# Shaping a nanobody against a DUF433 protein

An aspartate at the end of a helix stands out in this site, with leucine, arginine and tyrosine residues of the starting nanobody gathered around it. It belongs to the target, a DUF433 domain-containing protein from Cyanobacteriota.

Target sequence: MGLVLKQEKPPLHADETGAVRVGQTRVLLETVVRAFQDGAPPEAIVQSYATLSLSDVYNAIGYYLRHRDAVETYLTQREQLAEAVEQRLDSVQSNLSSIRSRLLAQQNQ

Starting nanobody: QLQLVESGGGLVQAGGSMRLSCAASRNIKKLIMGWHRQAPGKQRELVAKIYKTKPEYADSVKGRFTISRDNTKNTVYLQMNSLKVEDTAVYYCAAQRKYIPIPYWGQGTQVTVSS

Here is the predicted structure of the unmutated complex.
């Protein structure tokens, strides 16, 4: 009897917001996949995120490589959401900075 | 793989100007792009970085250096004016995604400022 091959699920889970995370961590799938695409080996990714296991990183990358279209669609949606949030925060910070500048100018009068 | 290639370095007299370029092998729109430098015997230090339209500069170069980016050419620039001998260093292009603390580096270009 040789090695028994077990069926295993990828170490990925979606939270209540639909964000996909790796293993039993809060590290996002986009973090692992985009670092890999930029040329980071899995070992470097694990060194940057101490909660990740090396096996989970390799398996997340493997899942991406087998499901490129689905994962890229998901990543694009995540990046669009992040950009929309950034734009709202930039607008709020710009408005607050302008208001602060006017208040400081009034105080000095 | 993300590759960064610097150009534009060389010898320049103090008070002169020089423009460095860094060409990236992929889209840089969502990347933090930057320039670092390392003088002989010193540690590598940040010179300038830019995310979207928001630059940041080291105090030692404020008012003299300008970082800019052209996303259509996947290129970032460092315009260096009023150069001083202490600006002599190897200048490295750097790229990083905002939420991923893994920087990527070019091979560097030598800038030498002579008195």

That aspartate is Asp38. The target also offers a largely uncharged patch, including Thr31, Ala40, Ile45 and Tyr49, and an acidic helical stretch bearing Glu79, Glu83, Glu86 and Asp90. Numbering is sequential along each chain and follows no antibody scheme.

All structures and outcomes here are computed predictions about the interface, not measurements. Each design is made from and compared with the current lead, initially the starting nanobody.

## 1. Pro101Lys

The binder's Pro101, in CDR3, rests against target Tyr49. Here is the prediction for Pro101Lys: binding is up, and this design becomes the current lead.

Lys101 keeps the packing and adds a backbone hydrogen bond to Tyr49, which may explain the gain, since proline has no backbone NH and restricts loop shape. Elsewhere, binder Tyr104 gains packing against target Ala40, while binder Lys30 loses its salt bridge to Glu79.

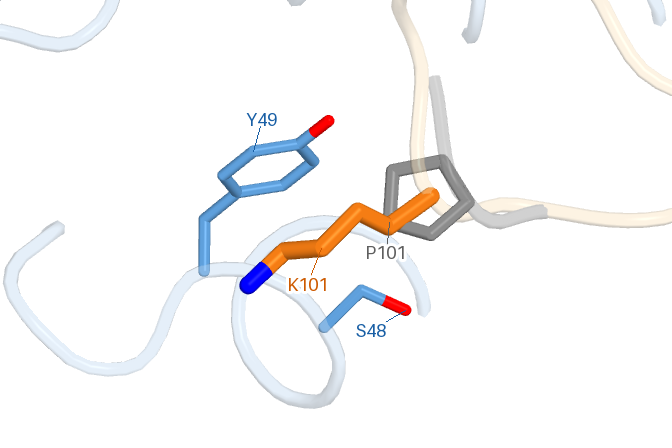
Pro101Lys beside target Ser48 and Tyr49, with the old side chain gray, the new one orange and target residues blue. Dashes in these pictures mark polar contacts in a single prediction; the text follows the consensus of the predictions, so the two can differ.

## 2. Ile100Leu

Ile100 in CDR3 touches target Thr31. Ile100Leu on the binder sends predicted binding far below the current lead.

The binder can no longer be placed reliably. Leucine is the same size as isoleucine but branches differently, so shape may matter here.

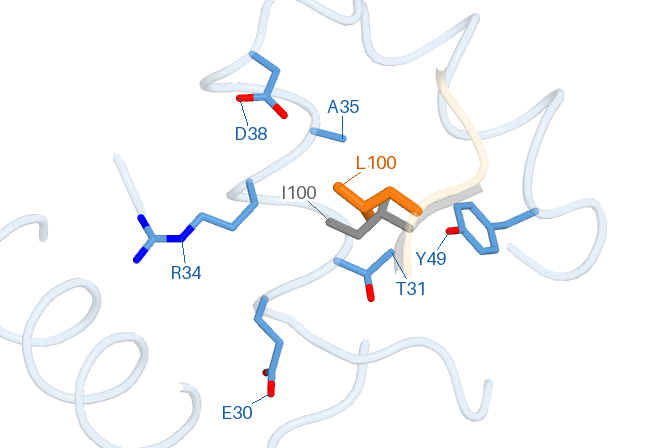
Ile100Leu with target Thr31, Arg34 and Ala35.

## 3. Lys101Trp

The binder's Lys101 packs against target Tyr49 and makes a backbone hydrogen bond to it. With Lys101Trp, the modelled hold on the target loosens, so lysine stays.

Tryptophan keeps both contacts and adds a backbone bond to target Ser48. The contacts do not explain the decline.

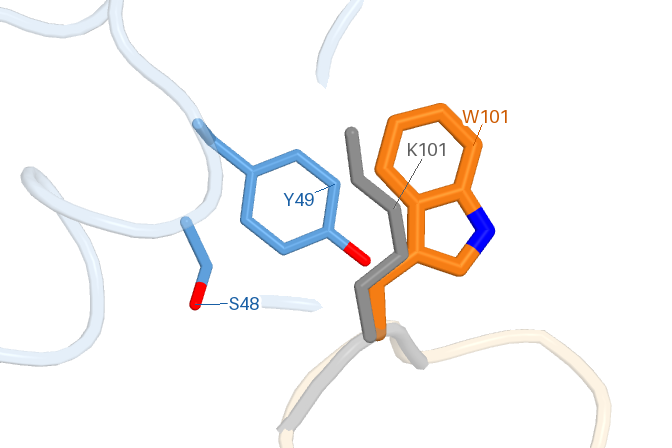
Lys101Trp beside target Ser48 and Tyr49.

## 4. Tyr99Gly

In the current lead, CDR3's Tyr99 only grazes target Tyr49 and Glu86. The computed call for Tyr99Gly is stronger binding, and the edit is carried forward.

Gly99 just brushes Tyr49. Binder Arg97 shifts its packing from target Arg34, a like charge, to Asp38, and binder Lys30 loses a salt bridge to Glu83. Trading a little-used ring for glycine's flexibility may let the loop settle better.

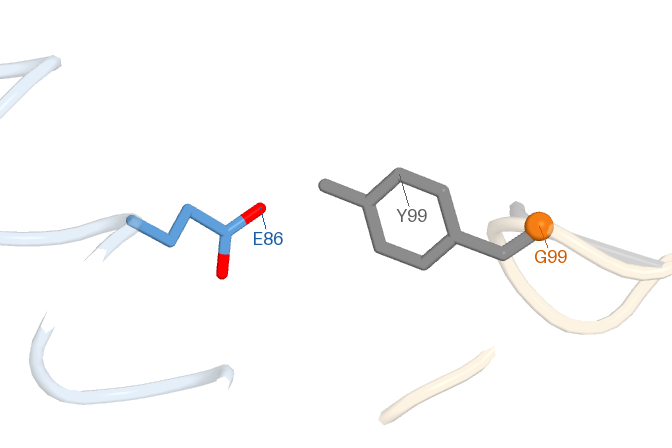
Tyr99Gly with target Glu86.

## 5. Leu31Phe, Ile32Val and Glu56Asp

Leu31 and Ile32 in CDR1 and Glu56 in CDR2 have no lasting contact with the target. Together, these edits raise predicted binding, and all three enter the current lead.

Phe31 now lies against target Asp38, while Val32 and Asp56 find no steady partner. Binder Arg97 shifts its packing back to target Arg34. The larger ring is a plausible contributor, but no design separates the three edits.

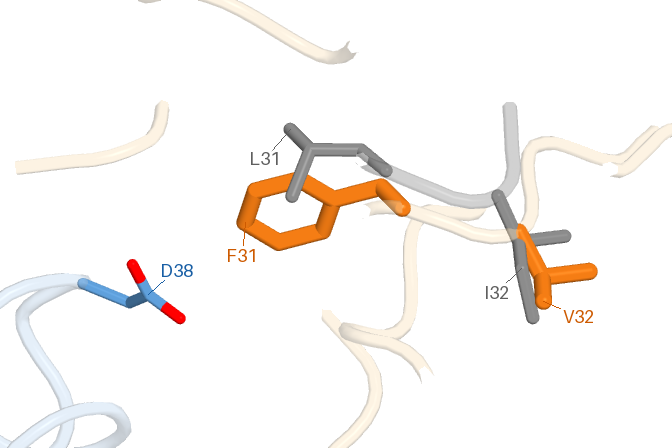
Leu31Phe and Ile32Val with target Asp38.

## 6. Arg97Asp

Arg97 in CDR3 forms a salt bridge with target Asp38 and leans on target Arg34 despite their shared charge. With Arg97Asp, the predicted hold loosens sharply.

No dependable binding arrangement emerges. Aspartate could in principle pair with Arg34, but losing the bridge and facing Asp38 with another acid probably costs more.

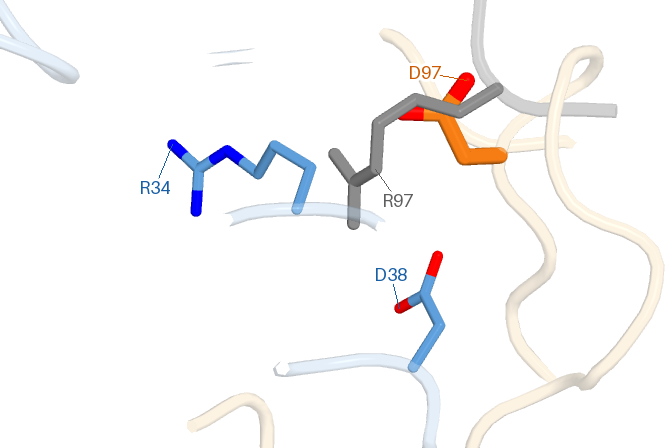
Arg97Asp with target Arg34 and Asp38.

## 7. Lys30Leu, Lys98Tyr and Lys101Pro

CDR1's Lys30 pairs with target Glu79. In CDR3, Lys98 skims target Glu86, and Lys101 packs against Tyr49 and makes backbone bonds to Ser48 and Tyr49. The prediction for the three edits is weaker binding, and none is kept.

Leu30 touches Glu79 without a charge pair, Tyr98 has no steady partner, and Pro101 keeps only its packing. Binder Gly99 gains a backbone bond to Tyr49, but binder Arg26 loses its bridge to Asp38. Design 1 makes proline a suspect, though the blame cannot be divided.

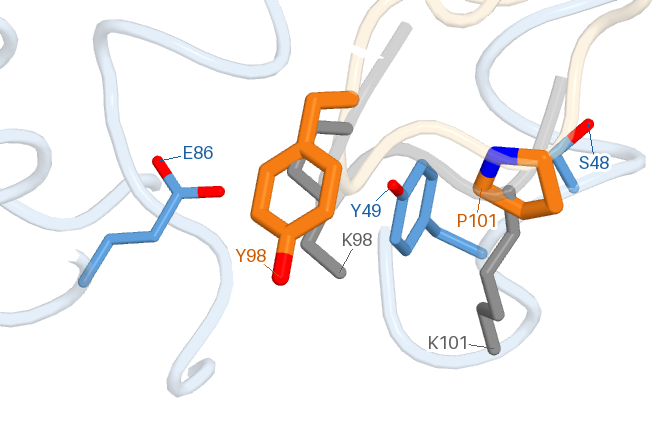
Lys101Pro and Lys98Tyr with target Ser48, Tyr49 and Glu86.

## 8. Arg97Gly

The binder's Arg97 reaches both Arg34 and Asp38 on the target. Arg97Gly leaves expected binding far below the current lead.

The model yields no trustworthy placement. Glycine introduces no negative charge, which suggests that losing arginine's contacts is damaging in itself, although a looser backbone could contribute.

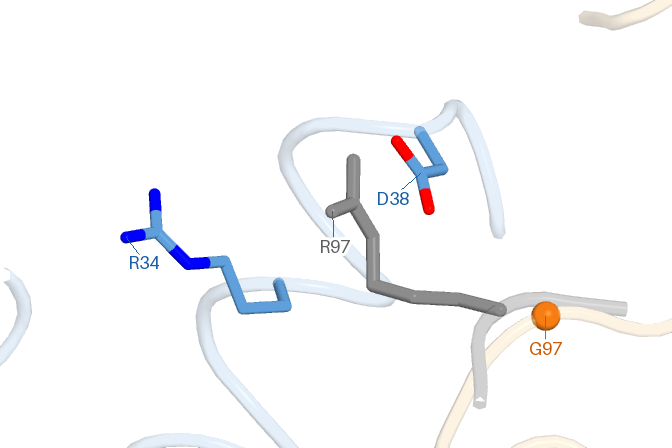
Arg97Gly with target Arg34 and Asp38.

## 9. Lys30His

The binder's Lys30 makes a salt bridge with target Glu79. With Lys30His, the predicted hold is essentially unchanged, and the current lead stands.

Histidine makes only glancing contact with Glu79 and Glu83, and binder Ile102 loses its packing against Tyr49. The bridge seems to be worth little, as is common for charge pairs exposed to water.

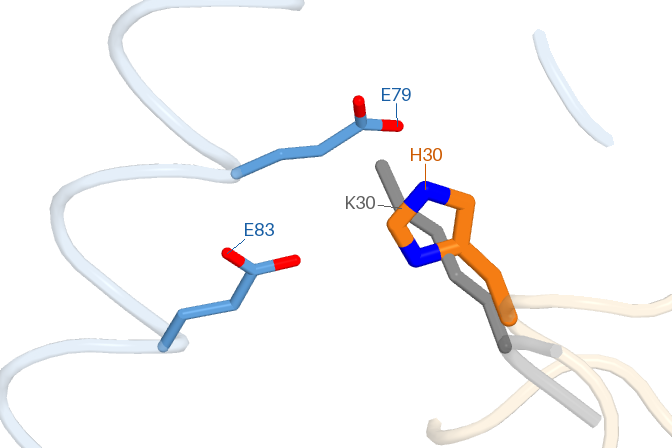
Lys30His with target Glu79 and Glu83.

## 10. Lys101Trp

In the current lead, Lys101 has backbone bonds to both target Ser48 and Tyr49, and packs against the latter. The call for Lys101Trp in this background: computed binding is down.

Tryptophan preserves all these contacts, so, as in design 3, they leave the loss unexplained. Lysine's charge or flexibility may suit this acidic site better than a bulky ring.

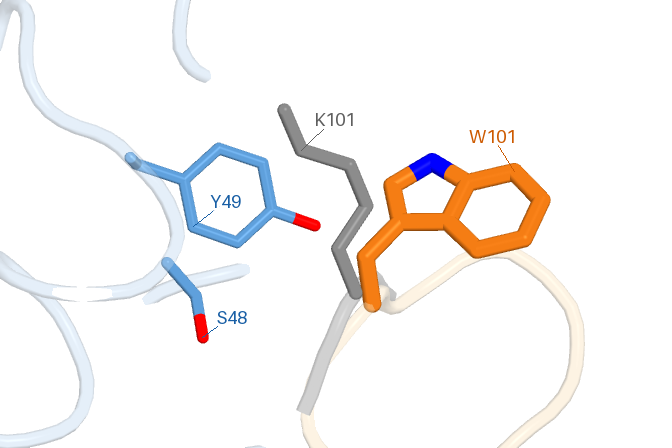
Lys101Trp with target Ser48 and Tyr49.

## 11. Ile100Phe

The binder's Ile100 sits against target Thr31. Ile100Phe leaves predicted binding about level with the current lead, so isoleucine stays.

The ring touches both Thr31 and Arg34, while binder Lys101 trades its backbone bond to Ser48 for packing. Since phenylalanine is tolerated and leucine is not, neither size nor hydrophobicity alone accounts for this position.

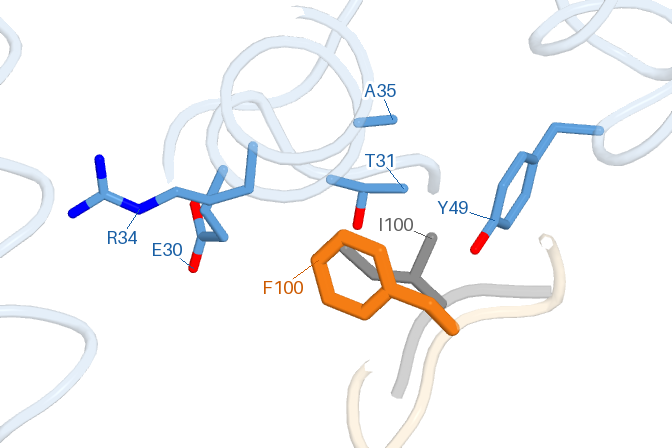
Ile100Phe with target Thr31, Arg34 and Ala35.

## 12. Tyr104Ile

Tyr104 in CDR3 lies across target Asp38 and Ala40. With Tyr104Ile, the modelled grip weakens.

Isoleucine retains the Asp38 contact but loses Ala40. The longer, flatter tyrosine probably spans this surface better.

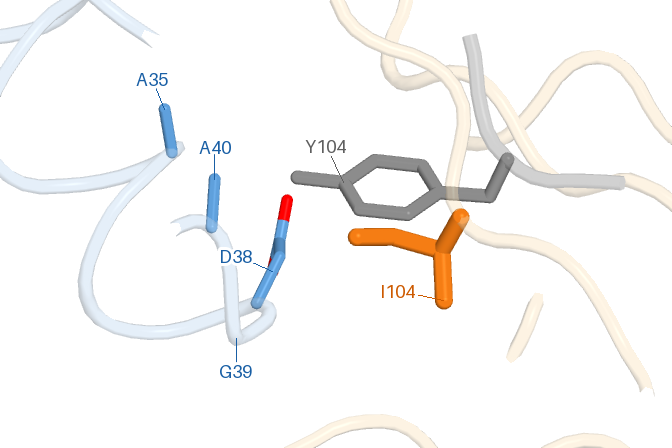
Tyr104Ile with target Ala35, Asp38, Gly39 and Ala40.

## 13. Arg26Tyr, Lys52Leu and Arg97Lys

CDR1's Arg26 bonds to the backbone of target Gln37 and pairs with Asp38. CDR2's Lys52 pairs with target Glu86, and CDR3's Arg97 meets Arg34 and Asp38. The prediction for these edits is much weaker binding.

The complex has no reliable geometry to inspect. Two positive partners for target acids disappear, and lysine may substitute poorly for arginine, but the individual costs are unknown.

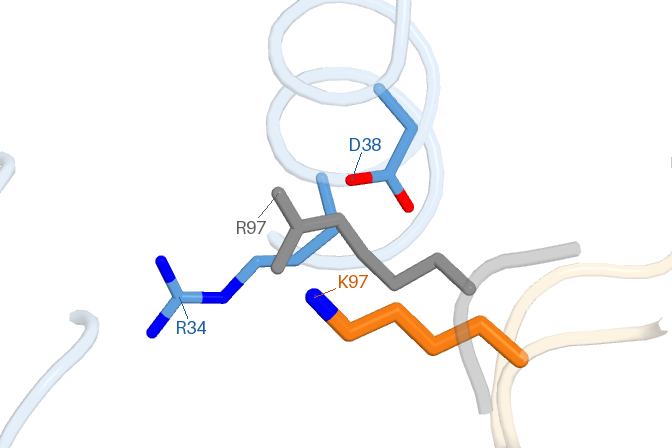
Arg97Lys with target Arg34 and Asp38.

## 14. Lys98Gln

The binder's Lys98 scarcely reaches target Glu86. Lys98Gln keeps computed binding roughly flat, and the current lead remains.

Glutamine has no regular contact, and binder Tyr51 loses its packing against Glu86. A charge this loosely engaged appears dispensable.

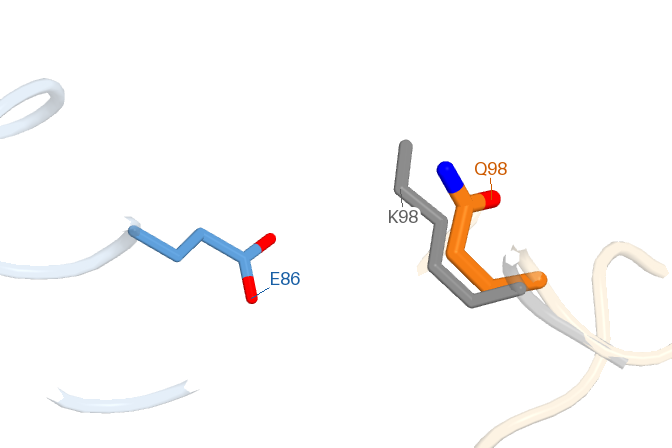
Lys98Gln with target Glu86.

## 15. Lys30Tyr

The binder's Lys30 offers its charge to target Glu79. With Lys30Tyr, the expected hold is about the same, and lysine is retained.

Tyrosine packs against Glu79 and Glu83 and hydrogen-bonds to the latter. Binder Lys52 gains a bridge to Glu83, while binder Ile102 loses its packing against Tyr49. Gains may offset losses, or the position may simply matter little.

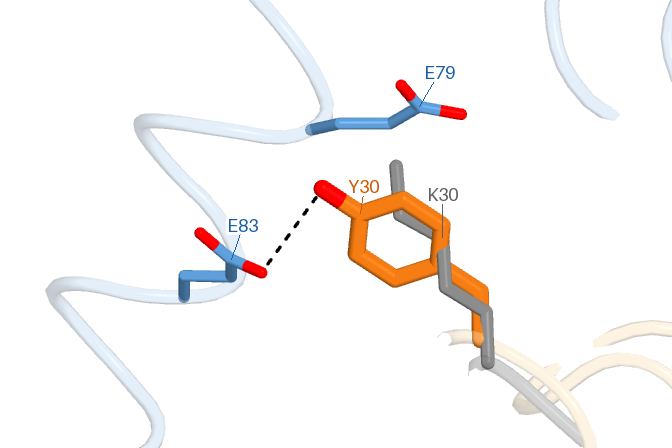
Lys30Tyr with target Glu79 and Glu83.

## 16. Lys30His, Phe31Asp and Ile102Glu

Binder Lys30 pairs with target Glu79, binder Phe31 touches Asp38, and CDR3's Ile102 nestles against target Ala40, Ile45 and Tyr49. The call for this trio: predicted binding falls steeply.

No convincing complex is obtained. Lys30His alone is neutral, so suspicion falls on the new acids. One could repel Asp38 and the other would put charge on a nonpolar patch, but neither is tested alone.

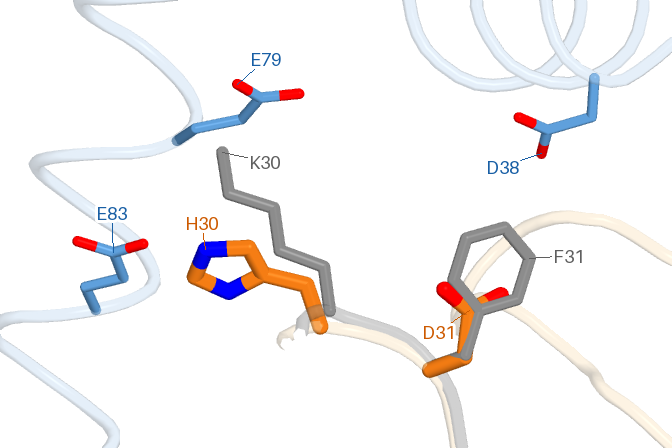
Lys30His and Phe31Asp laid onto the current lead's pose, with target Asp38, Glu79 and Glu83.

## 17. Lys29Asp

Lys29 in CDR1 makes no consistent target contact. Lys29Asp leaves modelled binding about even with the current lead and is not adopted.

Asp29 also lacks a partner. Binder Lys30 loses its bridge to Glu79 and binder Tyr51 its contacts with Glu86, while binder Lys52 gains a bridge to Glu83. Contacts along the target's acidic stretch seem able to rearrange at little cost.

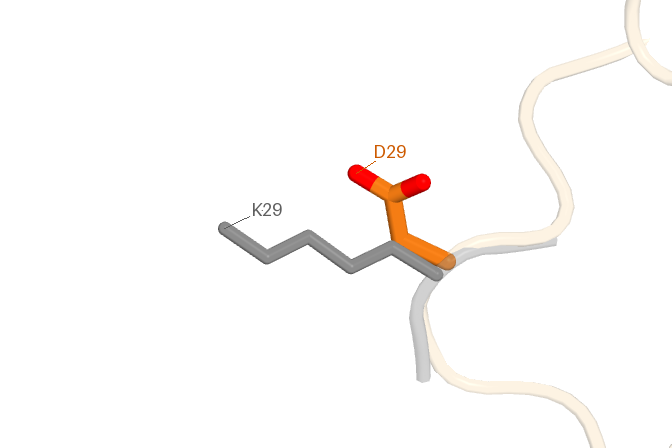
Lys29Asp, with no target residue close enough to draw.

## 18. Arg97Gln

The binder's Arg97 bridges to target Asp38 while lying against Arg34. With Arg97Gln, the predicted hold loosens greatly.

The binder's placement becomes uncertain. Glutamine is polar and fairly long, but apparently cannot replace arginine's charge and reach.

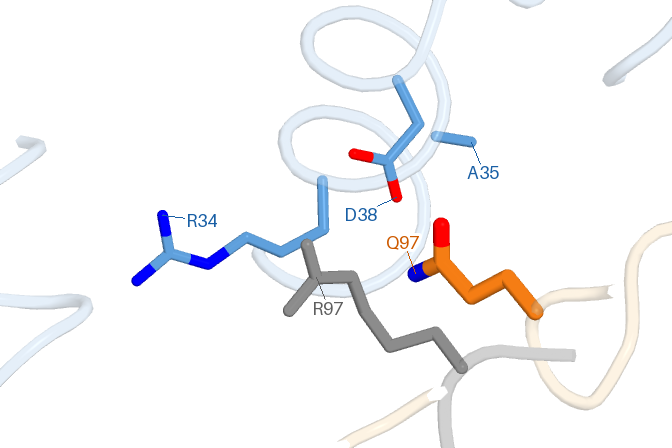
Arg97Gln with target Arg34, Ala35 and Asp38.

## 19. Arg97Asn, Ile100His and Tyr104Ile

In CDR3, Arg97 meets target Arg34 and Asp38, Ile100 meets Thr31, and Tyr104 covers Asp38 and Ala40. For these edits together, computed binding is far lower.

There is no credible pose from which to read contacts. The result agrees with earlier losses at binder positions 97 and 104, but cannot tell us what histidine does alone.

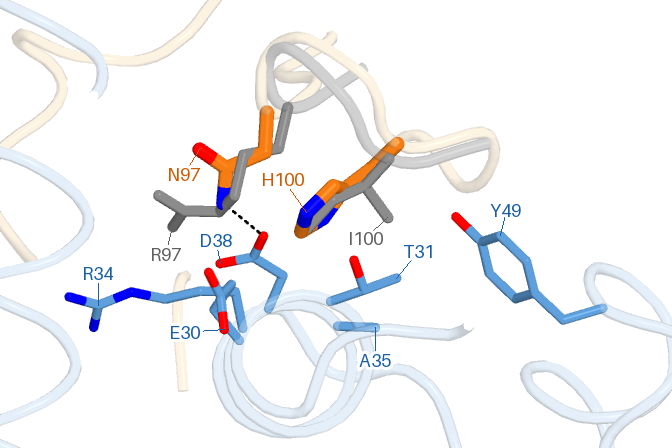
Ile100His and Arg97Asn with target Thr31, Arg34 and Asp38.

## What this target wants from a binder

The best overall is design 5, with far better predicted binding than the start and a confidently modelled interface. It carries Leu31Phe, Ile32Val, Glu56Asp, Tyr99Gly and Pro101Lys.

Final nanobody: QLQLVESGGGLVQAGGSMRLSCAASRNIKKFVMGWHRQAPGKQRELVAKIYKTKPDYADSVKGRFTISRDNTKNTVYLQMNSLKVEDTAVYYCAAQRKGIKIPYWGQGTQVTVSS

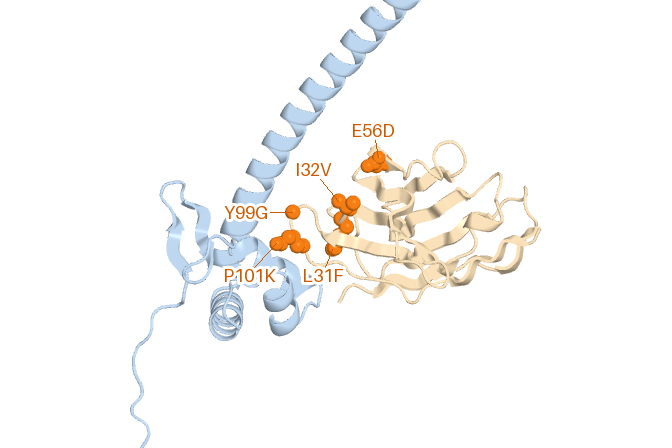
The final complex, with the target pale blue, the binder pale orange and side chains that differ from the start as orange spheres.

The predictions most clearly favor arginine at binder position 97, paired with target Asp38. The binder's Arg26, Phe31 and Tyr104 surround that same aspartate. Tyrosine outperforms isoleucine at 104, while the evidence for positions 26 and 31 comes only from combined edits.

Along the rest of CDR3, they favor glycine over tyrosine at 99, isoleucine or phenylalanine at 100, and lysine at 101, bonding through its backbone to target Ser48 and Tyr49. Position 102 probably needs to stay nonpolar. Binder Tyr51, Lys52 and Lys54 meet target Glu86 and Asp90, though none is tested alone, and binder positions 29, 30 and 98 tolerate the single edits tried.

The predictions argue against replacing the binder's Arg97, putting leucine at 100, or putting proline or tryptophan at 101. More tentatively, they disfavor acids facing target Asp38 or the patch formed by Ala40, Ile45 and Tyr49.